# Designing a minibinder for a Rieske protein

How does a helical protein grip a surface made largely of loops? The site here, on a Rieske (2Fe-2S) protein from Planctomycetota, mixes exposed backbone and ring-shaped side chains with both positive and negative charges. An 84-residue minibinder has to cover the nonpolar parts while finding partners for the polar ones. All structures and binding effects below are a model's plausible estimates, not measurements.

Target sequence: MAAVNLIEATAVPTGQAAEVVANGRIFAVFNVDGQFRVIDGICPHAGGPLGKGMLRGNIVTCPWHGWQFNVESGHHCLNQRLCQKTYDSRVENNQVVIDLE

Starting binder: GFSYYESIEIMNELVKSIKSMKDKVKYRLIMDRLMDGKITEDEAIEELYKLRPEFRKVSKKDLREILKNMKKMYNDFMENGFNQ

Predicted complex (target, then binder):
Amino acid sequence: MAAVNLIEATAVPTGQAAEVVANGRIFAVFNVDGQFRVIDGICPHAGGPLGKGMLRGNIVTCPWHGWQFNVESGHHCLNQRLCQKTYDSRVENNQVVIDLE
Amino acid sequence: GFSYYESIEIMNELVKSIKSMKDKVKYRLIMDRLMDGKITEDEAIEELYKLRPEFRKVSKKDLREILKNMKKMYNDFMENGFNQ
Repeated sequence: MAAVNLIEATAVPTGQAAEVVANGRIFAVFNVDGQFRVIDGICPHAGGPLGKGMLRGNIVTCPWHGWQFNVESGHHCLNQRLCQKTYDSRVENNQVVIDLE
Repeated sequence: GFSYYESIEIMNELVKSIKSMKDKVKYRLIMDRLMDGKITEDEAIEELYKLRPEFRKVSKKDLREILKNMKKMYNDFMENGFNQ
């Protein structure tokens, strides 16, 4: 397990999303009222970019085809069986950090 | 022709065949350049064909239409207030 710095916390203002490519993966990073949420950034629907999506509260809308996910739980809003992997995050030295295997 | 729904579903099936995360990332980077207008549909098709032989199950003509539909949907989404 290794700590990975994804993005500067100040680069993702509240209510905003960012896409991060790191360690051979794409992550989506969201700032929900000062709480950073991190999920797998590749939408299961044709691979769309969740980190480039529109964030309203805890709900991100993918810009390719409008699928919506809760960024805290990772679940698709209409089909709870579809779930993006979530990553516990923390802020250290102005970095949003996760632990990867 | 393909409807927007059919286009998305065909692409989704092709993308499901990509098993490695490394290749899924490569797929996304090709598609990002297409969506940003940095490459044409035909250029994207050639890169997709090289990435995964499975994409050749769809003819160049058909894949061109699919990609045009996806780009149109993306542009429509971005224009309708994505950045508001």

Each candidate is built on the best design so far and compared with it. Edits and position numbers refer to the binder, and target residues are marked as such.

## 1. Positions 8, 25 and 74

The edits are I to L at position 8, V to W at position 25 and Y to I at position 74. I8 rests on target H45 and H65, V25 on target R25 and I26, and Y74 on target P63 and W64.

This binder is predicted to fall far short of the starting design and is dropped. It has no reliable pose, so the cause is unclear, though tryptophan may be too bulky.

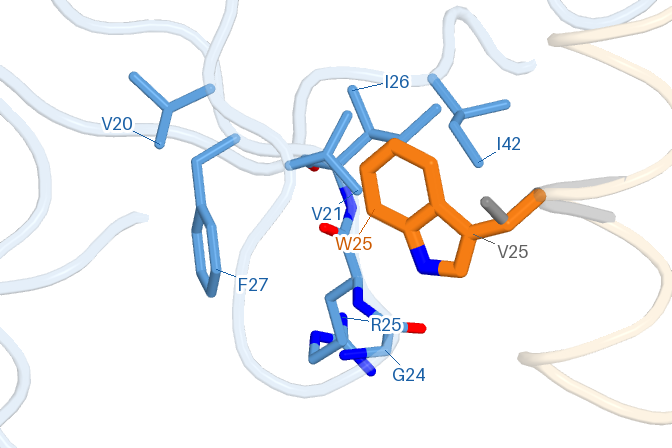
V to W at position 25, overlaid on the earlier pose near target R25 and I26, with the old side chain gray, the new one orange and target residues blue. In every panel, a dashed line is a polar contact in that particular model; some don't hold up in repeat predictions, and the text doesn't count them.

## 2. Positions 15 and 32

Next come V to A at position 15 and D to P at position 32. V15 touches target A46, while D32 forms a salt bridge with target K52 but lies near the like-charged target E19.

The predicted effect is much weaker binding, and the edits are discarded. No dependable pose emerges. Proline lacks a backbone NH and may disrupt helix 2.

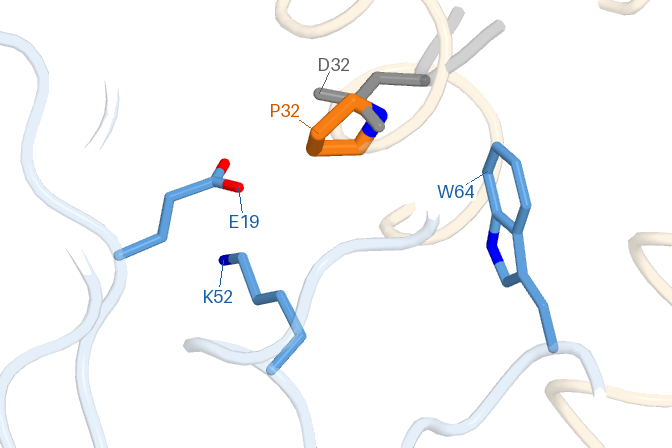
D to P at position 32, beside target E19, K52 and W64.

## 3. Positions 8, 12 and 75

This candidate has I to M at position 8, N to D at position 12 and N to E at position 75. I8 contacts target H45 and H65. N12 lies against target H45 and A46, hydrogen-bonding to the latter's backbone. N75 has no lasting contact.

The mutant is expected to bind more avidly and becomes the best design so far. The edited positions keep their partners, and binder R28 adds packing on target G47. These contacts do not reveal which edit helps.

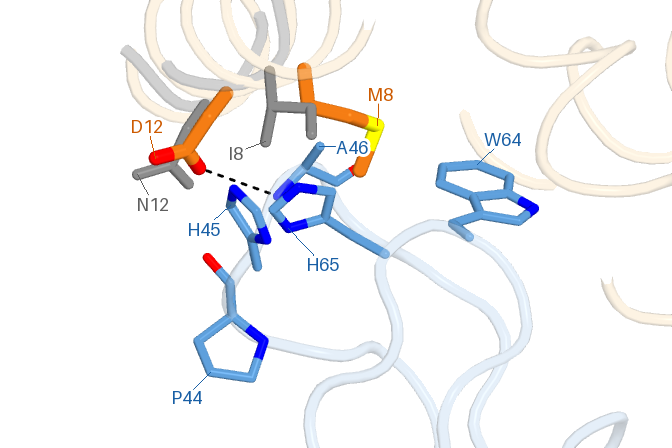
N to D at position 12 and I to M at position 8, near target H45, A46 and H65.

## 4. Positions 12 and 77

Here we try D to N at position 12 and F to L at position 77. D12 sits on target H45 and A46, and F77 on target T61 and P63.

With these edits, predicted affinity is far lower, so neither stays. N12 keeps the same contacts, but L77 shifts to target W64 and H65. Losing a flat ring against the proline may cost packing, although the reversion at position 12 could also contribute.

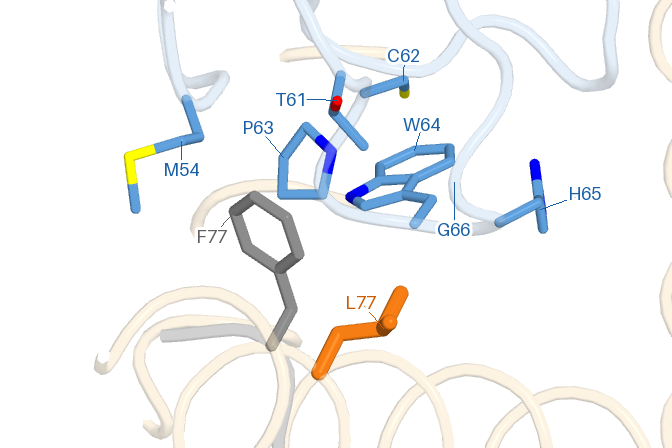
F to L at position 77, near target T61, P63, W64 and H65.

## 5. Positions 21, 28 and 84

The edits are M to Q at position 21, R to Q at position 28 and Q to I at position 84. M21 touches target R25, and Q84 has no steady partner. R28 forms a salt bridge with target E19 and lies across target I26, G47, P49 and W64.

The model flags a steep drop in affinity, and the candidate is set aside. Its pose is uncertain, but glutamine cannot supply the salt bridge, which is one plausible cause.

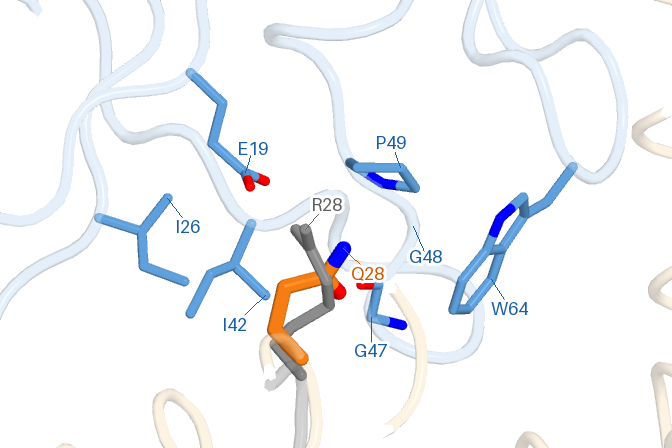
R to Q at position 28, among target E19, I26, G47 and P49.

## 6. Positions 12, 15 and 74

This candidate carries D to E at position 12, V to I at position 15 and Y to R at position 74. D12 hydrogen-bonds to target A46, V15 touches that same alanine, and Y74 covers target P63 and W64.

It is predicted to perform far worse and is dropped. I15 still meets target A46, but E12 loses the hydrogen bond, R74 leaves target P63, and binder D32 loses its salt bridge. The longer side chains may push the binder out of register.

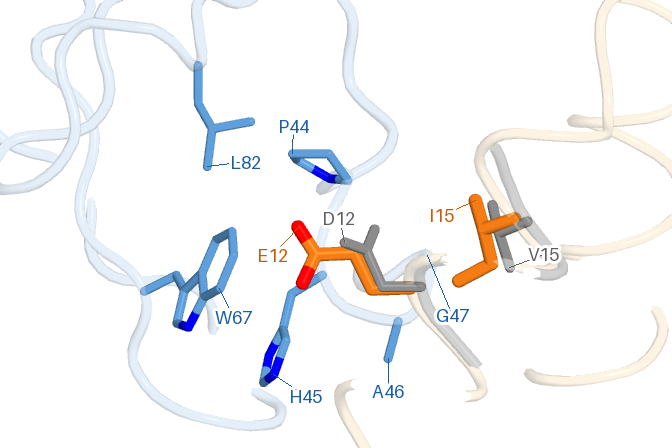
D to E at position 12 and V to I at position 15, near target P44, H45 and A46, with the old binder overlaid on the new pose.

## 7. Positions 15 and 40

Now consider V to F at position 15 and T to S at position 40. V15 contacts only target A46, and T40, in a loop, has no steady partner.

The predicted effect is stronger binding, and both edits are carried forward. F15 spreads over target I42, P44, A46 and G47, while S40 stays out of contact. A broad ring plausibly suits a surface where alanine and glycine leave room, though the edits are not tested separately.

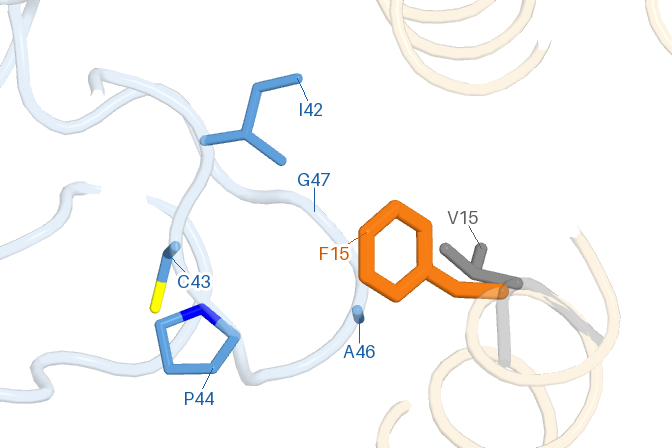
V to F at position 15, against target I42, P44, A46 and G47.

## 8. Positions 15, 21 and 68

The edits are F to V at position 15, M to Q at position 21 and K to R at position 68. F15 covers target I42, P44, A46 and G47, M21 touches target R25, and K68 has no regular contact.

This mutant is expected to bind less avidly and is not kept. V15 reaches only target A46, while the other edited positions keep their roles. Reduced coverage is the likeliest explanation.

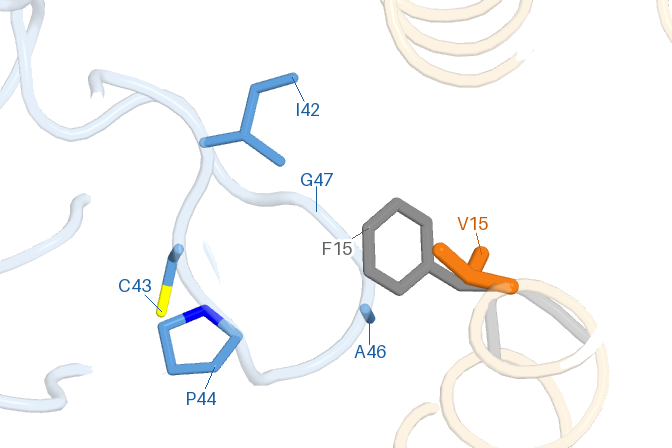
F to V at position 15, beside target I42, P44, A46 and G47.

## 9. Positions 16 and 32

Here the edits are K to F at position 16 and D to Q at position 32. K16 grazes target P44, and D32 pairs with target K52 near target E19.

Once they are in the sequence, predicted affinity is lower, so both are discarded. F16 finds no partner, and Q32 merely rests against target K52. Binder R28 and Y74 also lose some packing. The salt bridge seems to be given up with no polar bond in return.

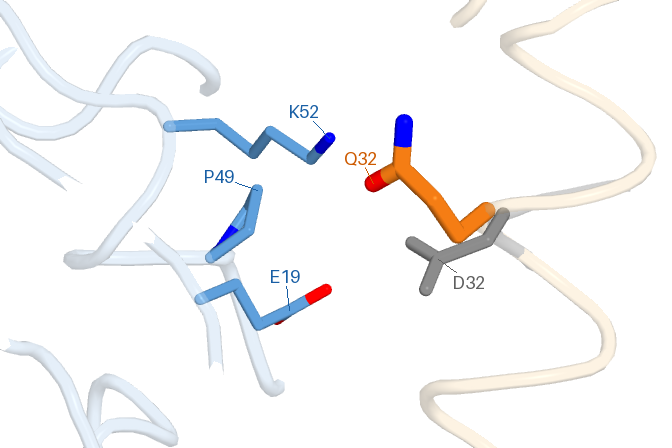
D to Q at position 32, near target E19, P49 and K52.

## 10. Positions 5 and 25

Next are Y to L at position 5 and V to F at position 25. Y5 brushes target H65, and V25 sits on target R25 and I26.

The computed verdict is much lower affinity, and the candidate is dropped. L5 remains marginal, F25 trades target R25 for target V21 and G24, and binder E9 loses its hydrogen bond to target H45. As with tryptophan, a large ring at position 25 may disturb the fit.

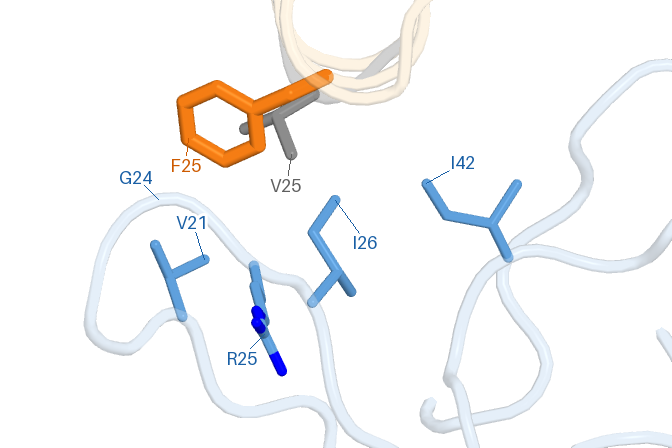
V to F at position 25, among target V21, G24, R25 and I26.

## 11. Positions 9 and 16

This candidate has E to D at position 9 and K to L at position 16. E9 hydrogen-bonds to target H45, and K16 skims target P44.

It is predicted to underperform by a wide margin, and neither edit stays. Both new residues lack steady contacts, binder M8 leaves target W64, and binder D12 stops packing on target A46. Helix 1 may be seated less well overall.

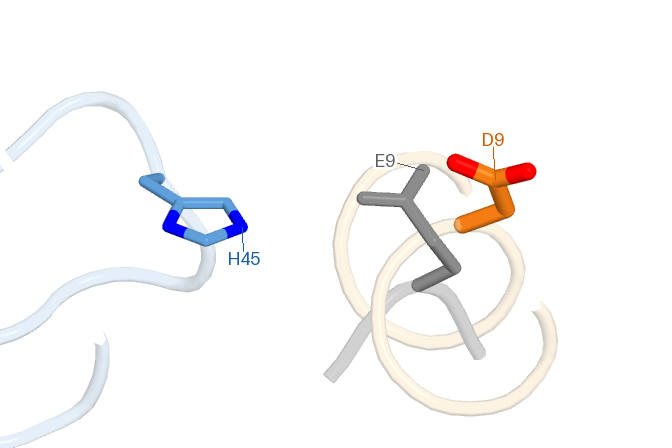
E to D at position 9, near target H45.

## 12. Positions 5 and 32

The edits are Y to E at position 5 and D to N at position 32. Y5 hardly reaches target H65, while D32 is attracted to target K52 and repelled by target E19.

Together they are predicted to strengthen binding, giving a new best design so far. E5 has no steady contact, but N32 hydrogen-bonds to target E19, and binder R28 gains a hydrogen bond to the target G47 backbone. A short neutral amide probably turns repulsion into attraction, though position 5 may contribute. The gain comes despite losing the salt bridge to target K52 and binder E9's bond to target H45, so neither appears essential.

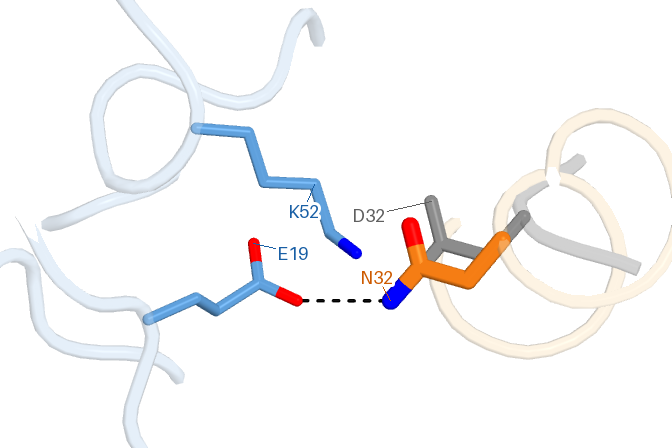
D to N at position 32, near target E19 and K52.

## 13. Positions 24 and 28

Now we try K to M at position 24 and R to E at position 28. K24 grazes target I42. R28 pairs with target E19, bonds to the target G47 backbone and packs on target I26, I42 and P49.

The mutant is expected to bind far less avidly and is set aside. M24 stays peripheral, while E28 loses both polar bonds and brings negative charge beside target E19. Charge reversal is the likely cause.

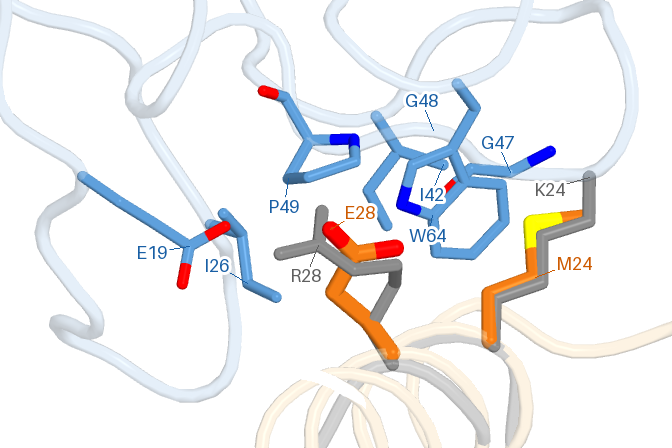
R to E at position 28 and K to M at position 24, near target E19, I42 and G47.

## 14. Positions 78 and 82

The edits are M to F at position 78 and F to W at position 82. M78 and F82 only brush target K52 and M54, respectively.

With both in place, predicted affinity is about unchanged, and the best design so far stands. F78 remains marginal, while W82 settles on target G53 and M54. Extra packing at this edge apparently adds little.

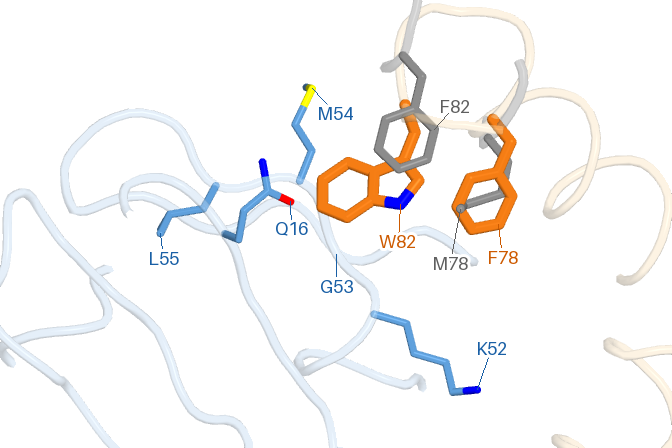
F to W at position 82 and M to F at position 78, near target K52, G53 and M54.

## 15. Positions 12 and 15

Here we have D to L at position 12 and F to I at position 15. D12 touches target H45 and hydrogen-bonds to target A46, and F15 covers target I42, A46 and G47.

The model signals a large fall in affinity, so the edits are discarded. L12 retains only target H45, and I15 only target A46. Leucine's side chain cannot hydrogen-bond and isoleucine covers less than the ring, so both probably contribute.

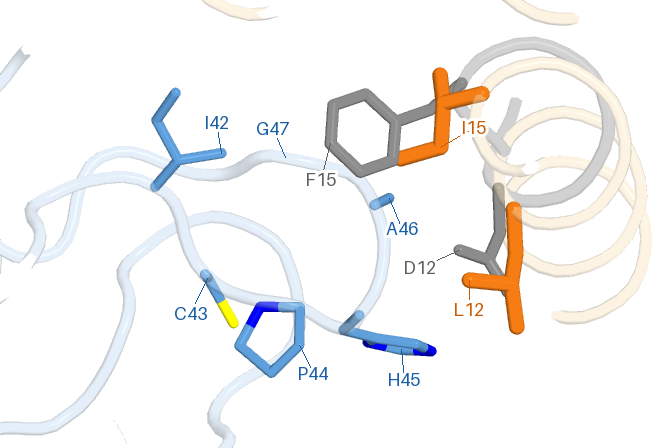
F to I at position 15 and D to L at position 12, near target I42, H45, A46 and G47.

## 16. Positions 28, 32 and 35

This candidate carries R to I at position 28, N to E at position 32 and M to I at position 35. R28 and N32 both bond to target E19, and M35 rests on target W64.

It is predicted to trail far behind and is dropped. I35 keeps its partner, but I28 offers only packing. E32 pairs with target K52 while placing like charge near target E19, and binder D12 loses its bond to target A46. Depriving the target's glutamate of both partners probably hurts.

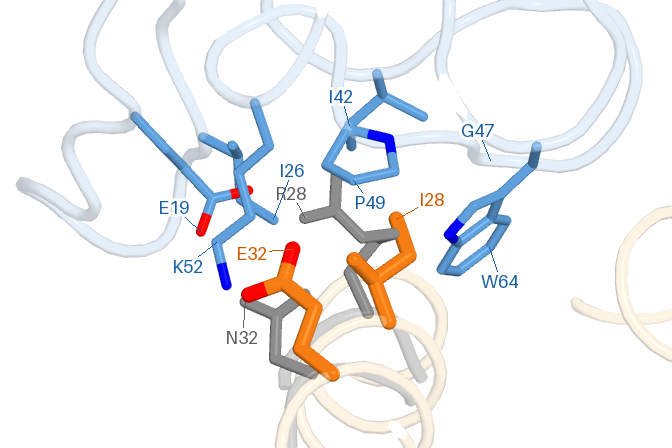
R to I at position 28 and N to E at position 32, near target E19, G47 and K52.

## 17. Positions 15 and 74

Next come F to M at position 15 and Y to R at position 74. F15 lies over target I42, A46 and G47, and Y74 on target P63.

The computed effect is a marked weakening of binding, and neither edit stays. M15 swaps target I42 for target P44, R74 moves to target W64, and binder Y27 and M70 lose that tryptophan. Flexible chains may replace these rings poorly.

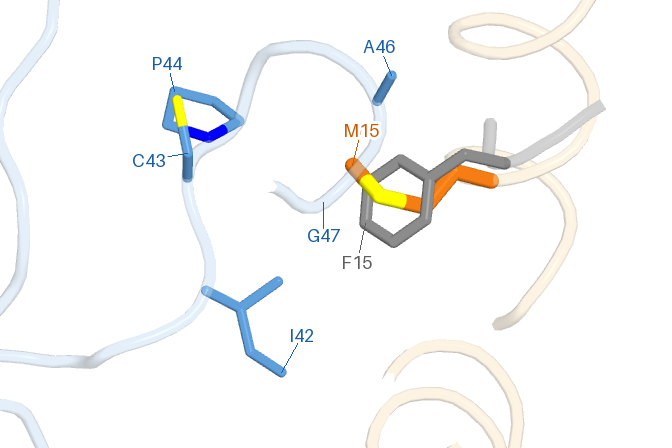
F to M at position 15, beside target I42, P44, A46 and G47.

## 18. Positions 28, 31 and 74

The edits are R to H at position 28, M to L at position 31 and Y to F at position 74. R28 bonds to target E19 and G47, M31 touches target W64, and Y74 touches target P63.

This mutant is expected to bind less avidly and is not kept. L31 and F74 retain their partners, though binder Y27 loses target W64. H28 hydrogen-bonds to target E19 and G47 but forms no salt bridge, suggesting that a mostly neutral histidine only partly replaces arginine.

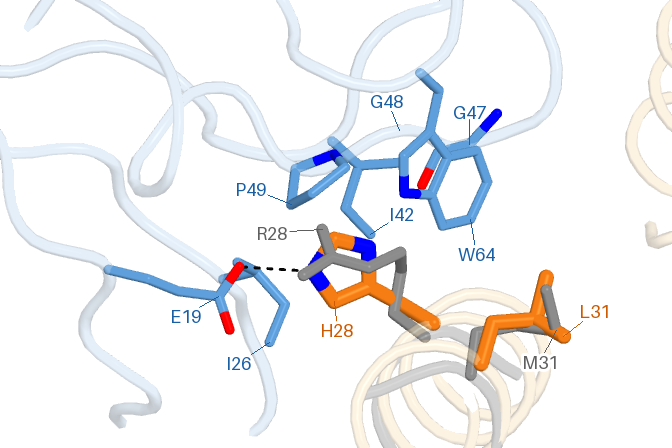
R to H at position 28 and M to L at position 31, near target E19, G47 and W64.

## 19. Positions 15, 25 and 35

This candidate has F to L at position 15, V to M at position 25 and M to L at position 35. F15 covers target I42, A46 and G47, V25 meets target R25 and I26, and M35 meets target W64.

With these edits, predicted affinity is far lower, and they are discarded. No trustworthy pose is available to explain why, although losing the ring at position 15 and enlarging position 25 both echo earlier setbacks.

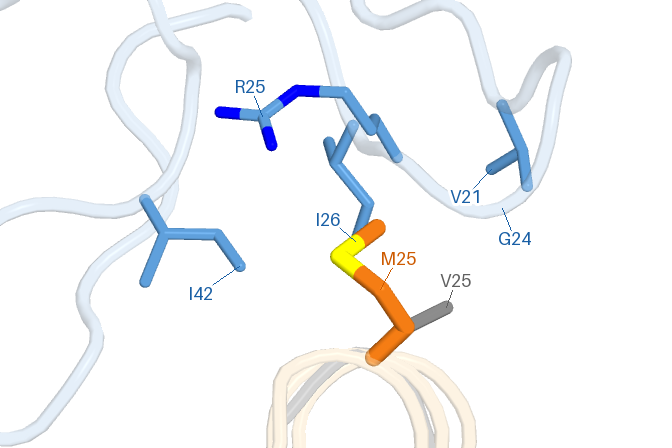
V to M at position 25, overlaid on the earlier pose near target R25 and I26.

## What this target wants

Candidate 12 is the best overall, with a confidently modelled interface and much stronger predicted binding than the start. It combines the edits of candidates 3, 7 and 12.

Final binder: GFSYEESMEIMDELFKSIKSMKDKVKYRLIMNRLMDGKISEDEAIEELYKLRPEFRKVSKKDLREILKNMKKMYEDFMENGFNQ

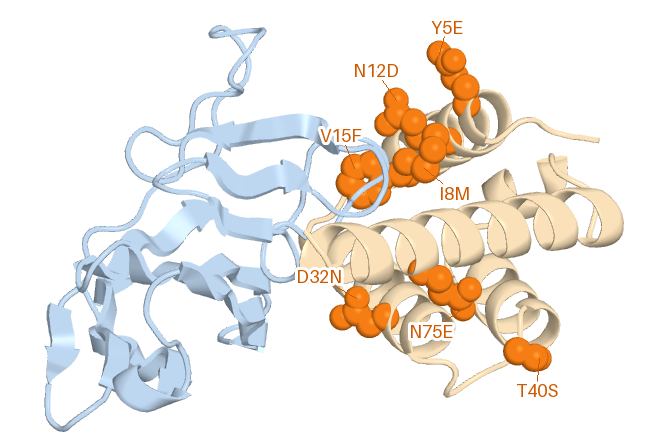
The final complex, with the target pale blue, the binder pale orange and side chains that differ from the start as orange spheres.

Because edits come in groups, individual preferences remain inferences. On helix 1, the predictions favor a short polar residue at position 12, here aspartate, bonding to the target A46 backbone, and phenylalanine at position 15 covering target I42, A46 and G47.

On helix 2, they favor arginine at position 28 and neutral asparagine at position 32, both engaging target E19, with a compact valine at position 25. Binder Y27 also bonds to the target A46 backbone and joins binder M8, M31, M35 and M70 around target W64. On helix 5, aromatic rings at positions 74 and 77 appear to suit target P63.

The predictions argue against proline in helix 2, bulk at position 25, longer or nonpolar residues at position 12, loss of the rings at positions 15, 74 and 77, and negative charge facing target E19.